Target, the major tail protein from Azeevirinae: MTTSPRYTAAEAAYVNSRSGETTPVHWGVLDNETGLFAPFGSPSRDLAEYAAERIAANPNAGWTFVEPVDLVTEEPAAPRFEWTGADYLESGGYRSTGYGAVDHKLGRFFPFSDDPSDPDGSAFTADVAANPHKYAFATDYTITK

Starting design, a 63-residue minibinder: SKLTKKEIKLVKKIAGMSFKDEKYIDITIKFVEGPGDLEKVVKDENIRITIKNFIALLKDELQ

Predicted starting complex, target first:
């Protein structure tokens, strides 16, 4: 990732000022510029991701941010290019299922084989990342994993 | 302004992810529909902060 969005879905707790106790960890929105956290009290990552988009689009809409504690360390951002399974539209107009490299930035799927554990899958994904012009790709695909 | 039946269903679905007690969902609806003093209605700070963020999210969604 060459840039990070300012607002991201994250899990955190905060200190309840009334009780002095730490809340349970829950999904909400982290402001990566200030380090503050907007709680939504939700077990739902999807709700927090949606909220992050809305906060980014309309940051002055009266959102409440607090100092987080127990911020769950994010897993490393998914790499731009990833070995995965997909259903995809072939150049001949047929739908196929297989494994290959996905480019998460440009929305391209580069089919390679039918083997989810193909021993050459990592090397193929790396070569697609370095030389994407060498390979055919689909733009109509759905990740199956 | 008054929410439609469809909008009320959306509020209940979204806020129901966080609140088991329907009174907080009803409070959320009330404060999306019109102004008020949430601090007089909800004393628990954690619940109040969560409701404030749902109100902001829903007002943004419905505009």
């Amino acid at each position: 990732m060459t840039t990070s969005p300012r607002y991201t879905a994250a899990e955190a707790a905060y200190v309840n000022s009334r009780s002095g106790e730490t809340t349970p960890v829950h999904w909400g929105v982290l402001d990566n510029e200030t380090g503050l956290f907007a709680p939504f009290g939700s077990p739902s990552r999807d709700l927090a991701e949606y909220a992050a988009e809305r906060i980014a689009a309309n940051p002055n809409a009266g959102w409440t941010f607090v100092e987080p504690v127990d911020l769950v360390t994010e897993e490393p951002a998914a790499p731009r290019f990833e070995w995965t399974g997909a259903d995809y539209l072939e150049s001949g107009g047929y739908r196929s299922t297989g494994y290959g490299a996905v480019d998460h930035k440009l929305g391209r799927f580069f089919p390679f084989s039918d083997d989810p554990s193909d021993p050459d899958g990592s090397a193929f994904t790396a070569d697609v990342a370095a030389n994407p012009h060498k390979y055919a790709f689909a733009t109509d695909y759905t990740i199956t994993k | 302004s008054k929410l439609t039946k469809k909008e009320i269903k959306l509020v209940k679905k979204i806020a129901g992810m966080s609140f088991k007690d329907e009174k907080y969902i009803d409070i959320t609806i009330k404060f999306v529909e019109g102004p008020g003093d949430l601090e007089k209605v909800v004393k628990d700070e954690n619940i109040r902060i969560t409701i404030k963020n749902f109100i902001a999210l829903l007002k943004d969604e419905l505009q």

The site centred on a hydrophobic patch formed by the target's Phe40, Leu47, Tyr50 and Trp63, and extended to a more polar loop carrying Tyr14, Asn16, Ser17 and Arg18. The binder met it mainly with helix 3, plus Met17 and Ser18 from helix 1. All structures here were predicted, and every binding outcome was computed from them rather than measured. Each variant was compared with the parent sequence, meaning the best design up to that point.

The first mutation was Phe54 to Ala in the binder's helix 3, removing a ring that rested against the target's Phe40 and Leu47. The swap was predicted to leave an equally good binder and was not kept. Ala54 only grazed target Phe40, while the backbone of binder Met17 gained a hydrogen bond to target Ser42. The ring apparently brought little net benefit.

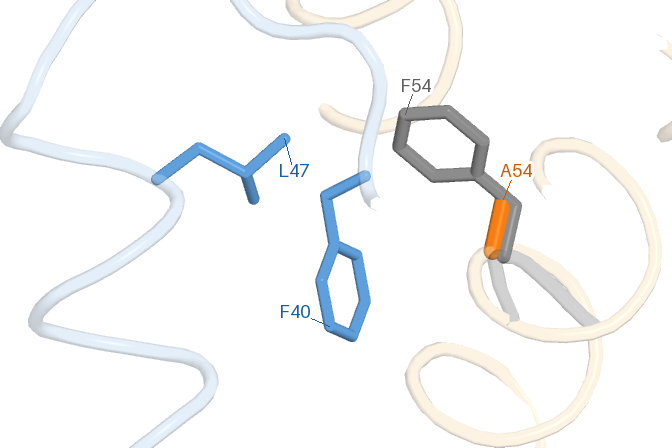
Phe54 to Ala, with the old side chain in gray, the new one in orange, and target Phe40 and Leu47 in blue. The close-ups each come from a single predicted structure, whose polar contacts are dashed; the discussion ignores those that don't recur across predictions.

Glu45 to Gln neutralized a helix 3 residue that touched target Ser17 and hydrogen-bonded to its backbone and side chain. This was a far weaker predicted hit than the parent sequence, and it could not be placed reliably on the target. Since Gln is nearly the same size, the lost charge was the likely cause.

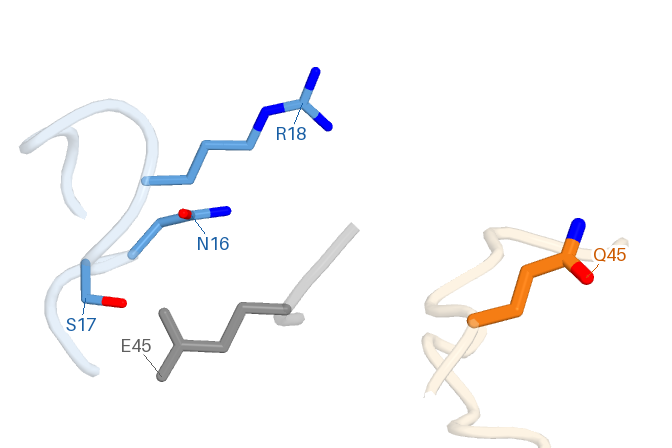
Glu45 to Gln, laid onto the parent's pose beside target Asn16, Ser17 and Arg18.

Ile49 to Met came a turn further along the helix, where Ile lay against the target's Pro39 and Thr64. The modelled grip neither tightened nor loosened, so Ile stayed. Met kept target Thr64 and reached Val66 instead of Pro39, seemingly an even trade of nonpolar contacts.

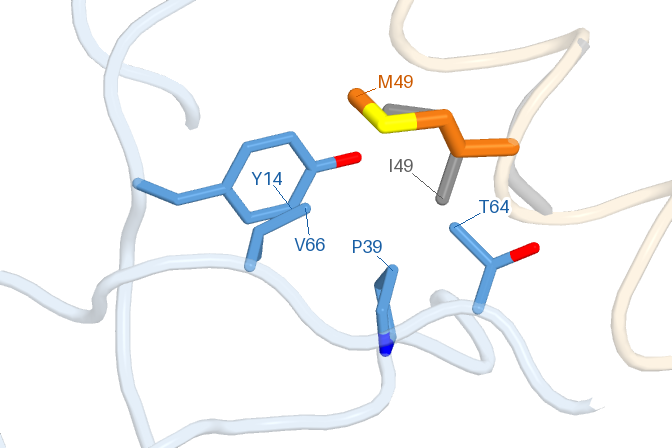
Ile49 to Met, with target Tyr14, Pro39, Thr64 and Val66.

Phe54 to Leu put a branched aliphatic side chain in place of the ring contacting target Phe40 and Leu47. Swapping it in was predicted to give a far stronger binder, and this became the parent sequence. Leu only brushed those two residues. Binder Met17 gained the backbone hydrogen bond to target Ser42, and binder Glu45 lost its packing against target Ser17. Ala had allowed the same new bond without a gain, so the contacts did not fully explain the result. Perhaps Leu relieved crowding while filling space that Ala left empty.

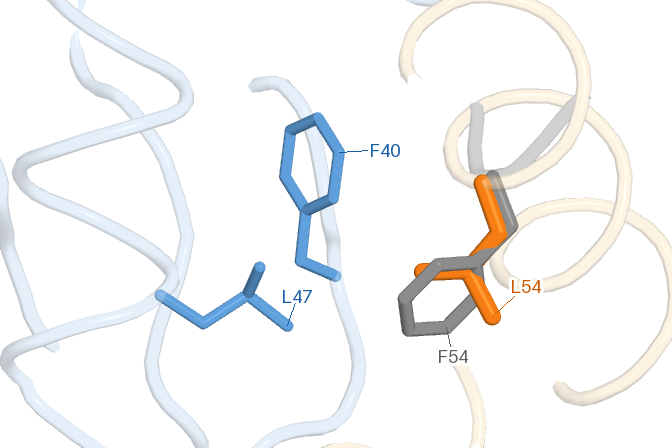
Phe54 to Leu, with target Phe40 and Leu47.

Arg48 to Lys changed a helix 3 residue that sat near another positive charge, the target's Arg18. The variant was computed to be a comparable hit and was set aside. Lys made no consistent target contact, and keeping the charge probably meant that little changed.

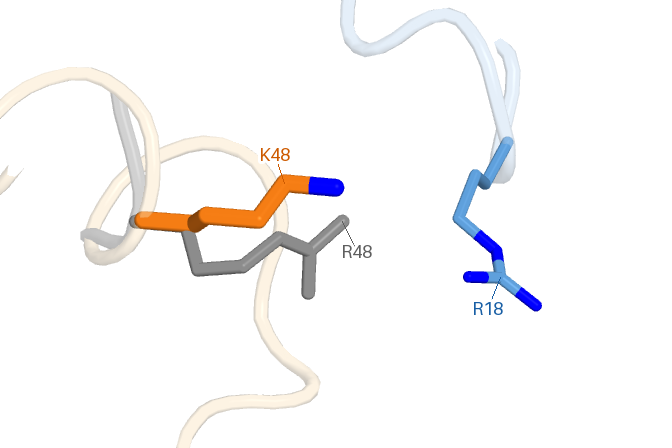
Arg48 to Lys, with target Arg18.

Glu61 to Phe, near the end of helix 3, replaced a side chain that hydrogen-bonded to target Tyr50. The predicted grip loosened. Phe packed against that tyrosine instead. Elsewhere, binder Met17 lost its bond to target Ser42, binder Ile49 lost contact with target Tyr14, and binder Glu45 shifted its packing from target Asn16 to Ser17. The aromatic contact apparently did not cover the losses.

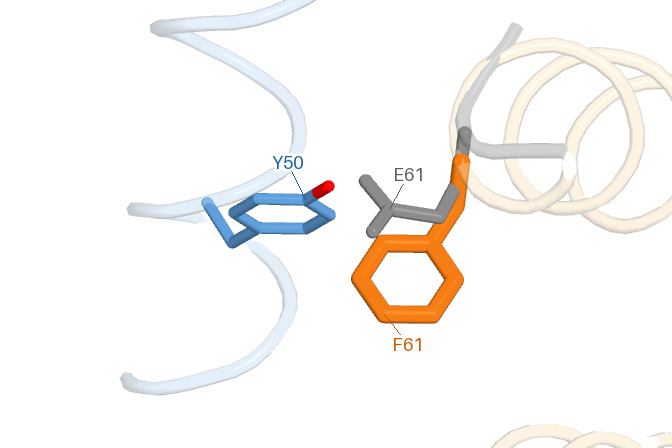
Glu61 to Phe, with target Tyr50.

Ile49 to Asn put a small amide where Ile touched the target's Tyr14, Pro39 and Thr64. The mutation was predicted to strengthen binding and was carried forward with Leu54. Asn still lay against target Thr64 and added a hydrogen bond to Tyr14. Binder Asn46 now bonded to that tyrosine through its side chain rather than its backbone, and binder Glu45 regained packing on target Ser17. A polar partner for the tyrosine probably offered something neither Ile nor Met could.

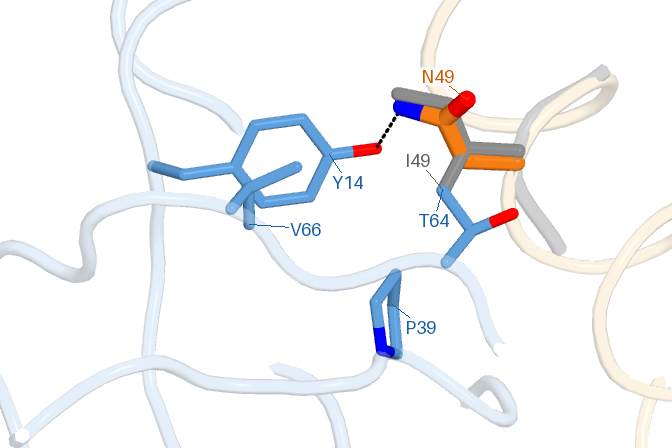
Ile49 to Asn, with target Tyr14, Pro39, Thr64 and Val66.

Leu54 to Pro altered the binder residue in light contact with target Phe40 and Leu47. This was a far weaker hit in the prediction, with no dependable bound arrangement. Proline lacks the backbone NH needed for helical hydrogen bonding, so it likely distorted the helix carrying most of the interface.

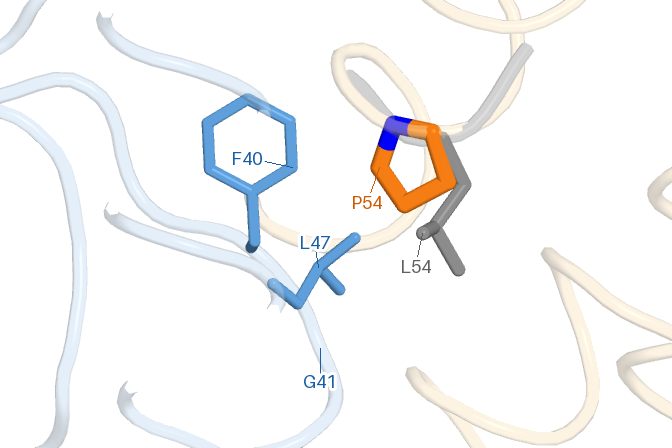
Leu54 to Pro, with target Phe40, Gly41 and Leu47.

Glu45 to Asp shortened the acid that touched target Asn16 and Ser17 and hydrogen-bonded to the latter. The computed grip was about the same, and Glu stayed. Asp preserved the bonds to target Ser17 and also engaged Arg18, packing against it and bonding to its backbone. Set beside the Gln result, this suggested that charge mattered more than length.

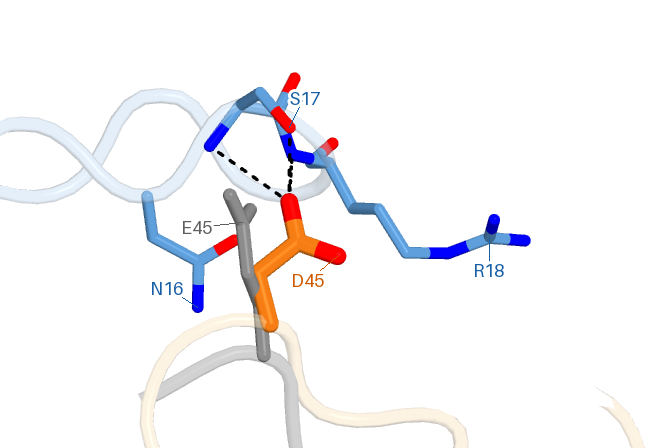
Glu45 to Asp, with target Asn16, Ser17 and Arg18.

Ala56 to Leu enlarged a helix 3 residue whose methyl group rested on target Trp63. The swap left a weaker predicted binder. Leu touched both Gly62 and Trp63 on the target, but binder Asp60 lost its hydrogen bond to target Asn58. The extra bulk may have nudged this end of the helix out of place.

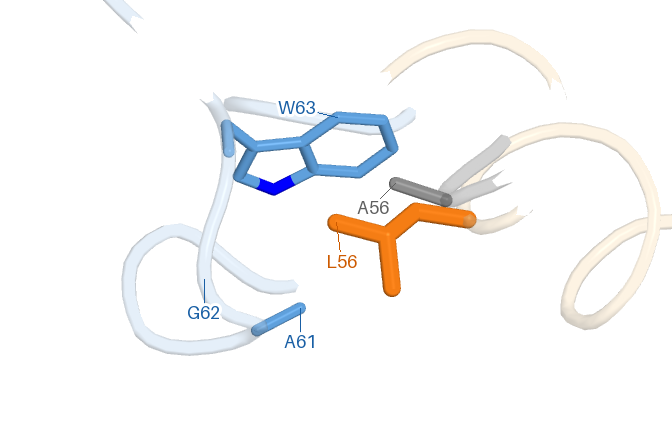
Ala56 to Leu, with target Ala61, Gly62 and Trp63.

Leu57 to Phe changed the next binder residue, which nestled among the target's Phe40, Tyr50, Ala51, Arg54 and Trp63. The variant was modelled as a far weaker hit than the parent sequence. No trustworthy pose emerged, but a pocket that fitted Leu plausibly had no room for a rigid, larger ring.

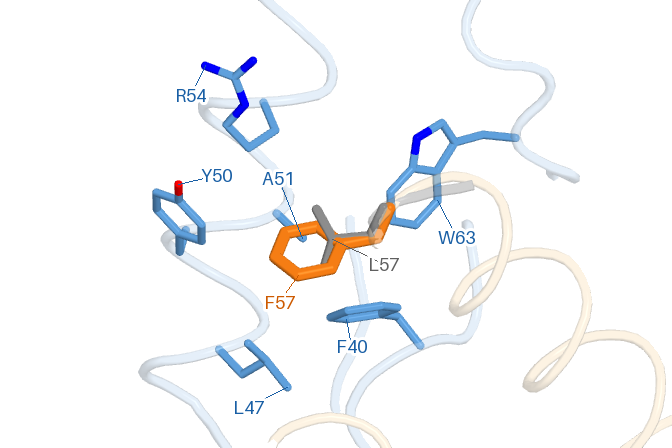
Leu57 to Phe, with target Phe40, Leu47, Tyr50, Ala51, Arg54 and Trp63.

Ala56 to Ser added a hydroxyl to the side chain lying on target Trp63. The predicted grip was essentially unchanged, so Ala remained. Ser held that contact and hydrogen-bonded to the backbone of target Gly62. The bond may only have repaid the cost of taking the hydroxyl out of water, and small size seemed to be the main requirement.

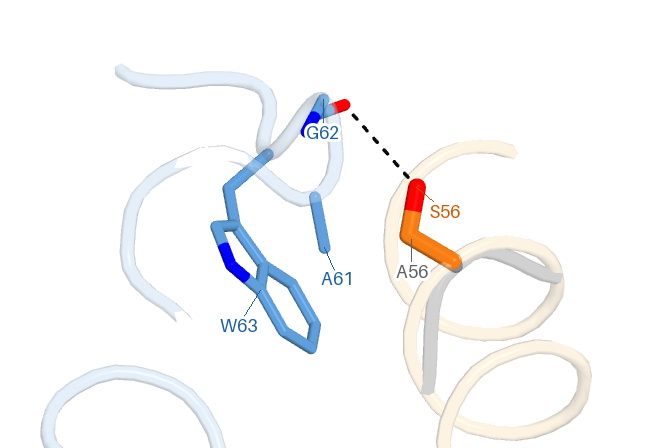
Ala56 to Ser, with target Ala61, Gly62 and Trp63.

Ser18 to Glu and Leu54 to Phe came together. In helix 1, Ser18 hydrogen-bonded to the backbone of target Phe40, while binder Leu54 skimmed target Phe40 and Leu47. The pair was predicted to leave a far weaker binder. Glu18 lost the bond and lay against target Gly41, Phe54 resumed its earlier packing, and binder Met17 lost contact with target Leu47. Undoing the favorable Leu mutation might alone have accounted for the drop, so the share due to Glu18 was unknown.

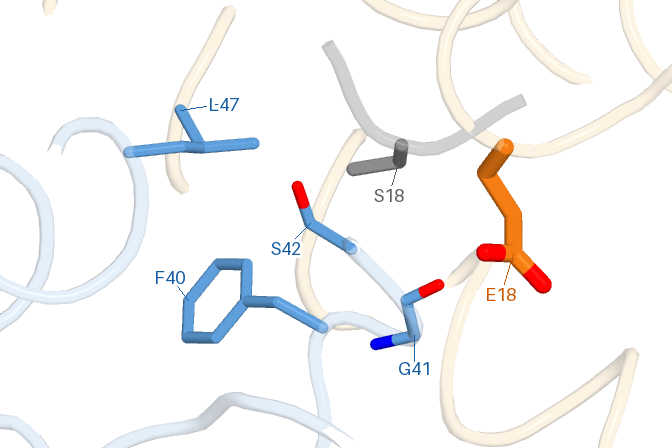
Ser18 to Glu, with target Phe40, Gly41, Ser42 and Leu47.

Glu45 to Lys reversed the charge of the residue touching target Asn16 and bonding to Ser17. The computed result was a far weaker hit. Lys kept a hydrogen bond to the side chain of target Ser17 but lost the backbone bond and the packing, though binder Asn46 gained a backbone bond to target Tyr14. Lys cannot accept a hydrogen bond as a carboxylate does, and nearby target Arg18 probably repelled it.

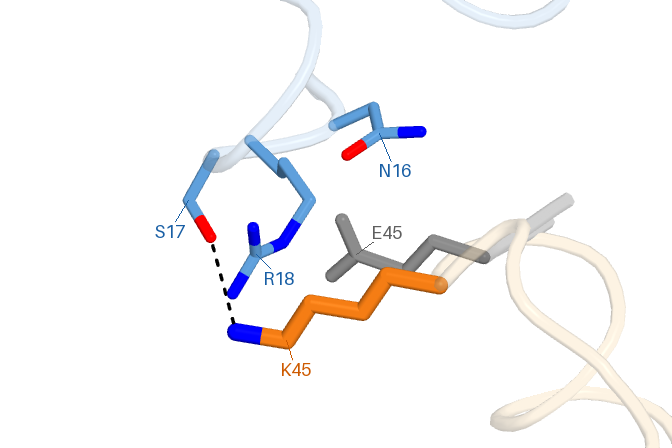
Glu45 to Lys, with target Asn16, Ser17 and Arg18.

Asn46 to Glu was paired with Glu61 to Ile, toward opposite ends of helix 3. Asn46 had touched target Tyr14 and Thr23, hydrogen-bonding to the former, and binder Glu61 had bonded to target Tyr50. The modelled grip tightened, and both mutations entered the parent sequence. Glu46 kept only the contact with target Thr23, and Ile61 leaned on target Tyr50. With hydrogen bonds lost at both positions, the contacts gave no clear explanation. An acid might have suited the loop carrying target Arg18, or Ile might have fitted where Phe had not, but neither mutation was tested alone.

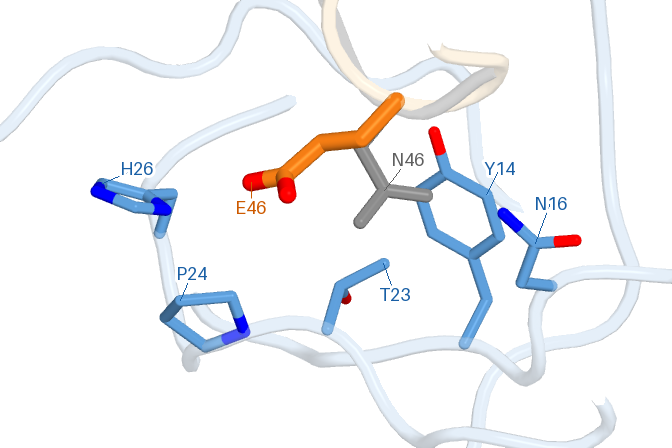
Asn46 to Glu, with target Tyr14, Asn16, Thr23, Pro24 and His26.

Asn53 to Phe replaced an amide in the middle of helix 3 that hydrogen-bonded to the backbones of target Pro39 and Thr64 and touched Phe40 and Thr64. This swap was predicted to weaken binding greatly. The ring reached the target's Ala38, Phe40, Ala51, Ile55 and Trp63, but the backbone bonds vanished. Binder Asn49 also came away from target Thr64, and binder Leu57 from target Phe40. Broader hydrophobic contact apparently could not replace a well-placed polar bridge.

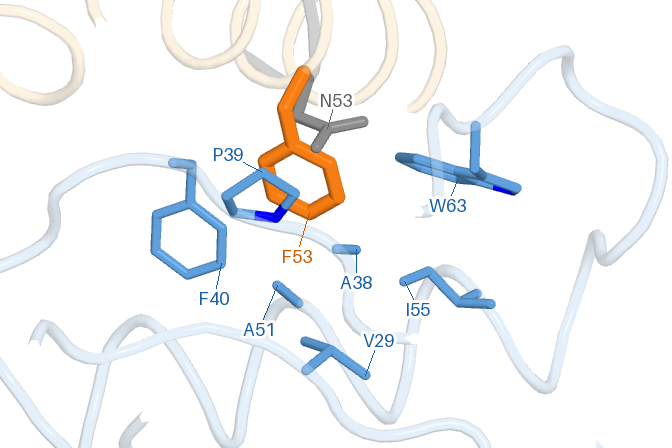
Asn53 to Phe, with target Val29, Ala38, Pro39, Phe40, Ala51, Ile55 and Trp63.

The best design overall carried Asn46 to Glu, Ile49 to Asn, Phe54 to Leu and Glu61 to Ile. It was predicted to bind far better than the start, with a confidently modelled interface.

Its sequence: SKLTKKEIKLVKKIAGMSFKDEKYIDITIKFVEGPGDLEKVVKDEEIRNTIKNLIALLKDILQ

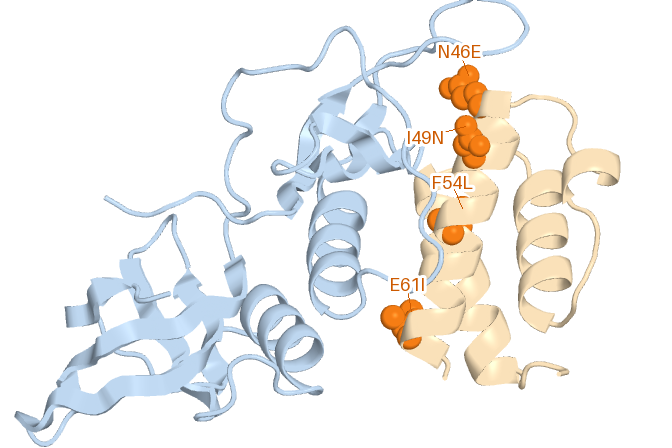
The final complex, with the target in pale blue, the binder in pale orange, and side chains that differ from the start as orange spheres.

For this target, the predictions favored three anchors on the binder's helix 3: Glu or Asp at 45 against target Ser17, Asn53 bridging the backbones of target Pro39 and Thr64, and Leu57 in the pocket by target Phe40 and Trp63. Around them, they preferred binder Asn49 as a partner for target Tyr14, a medium-sized Leu at binder position 54, and a small Ala or Ser at 56. Binder Glu46 and Ile61 were supported only as a pair. Binder Met17 and Ser18 bonded to target Ser42 and Phe40 respectively, and binder Asp60 formed a salt bridge with target Arg54, though none was varied alone. On the binder, the predictions argued against Gln or Lys at 45, proline at 54, extra bulk at 56, and Phe at 53, 54, 57 or 61.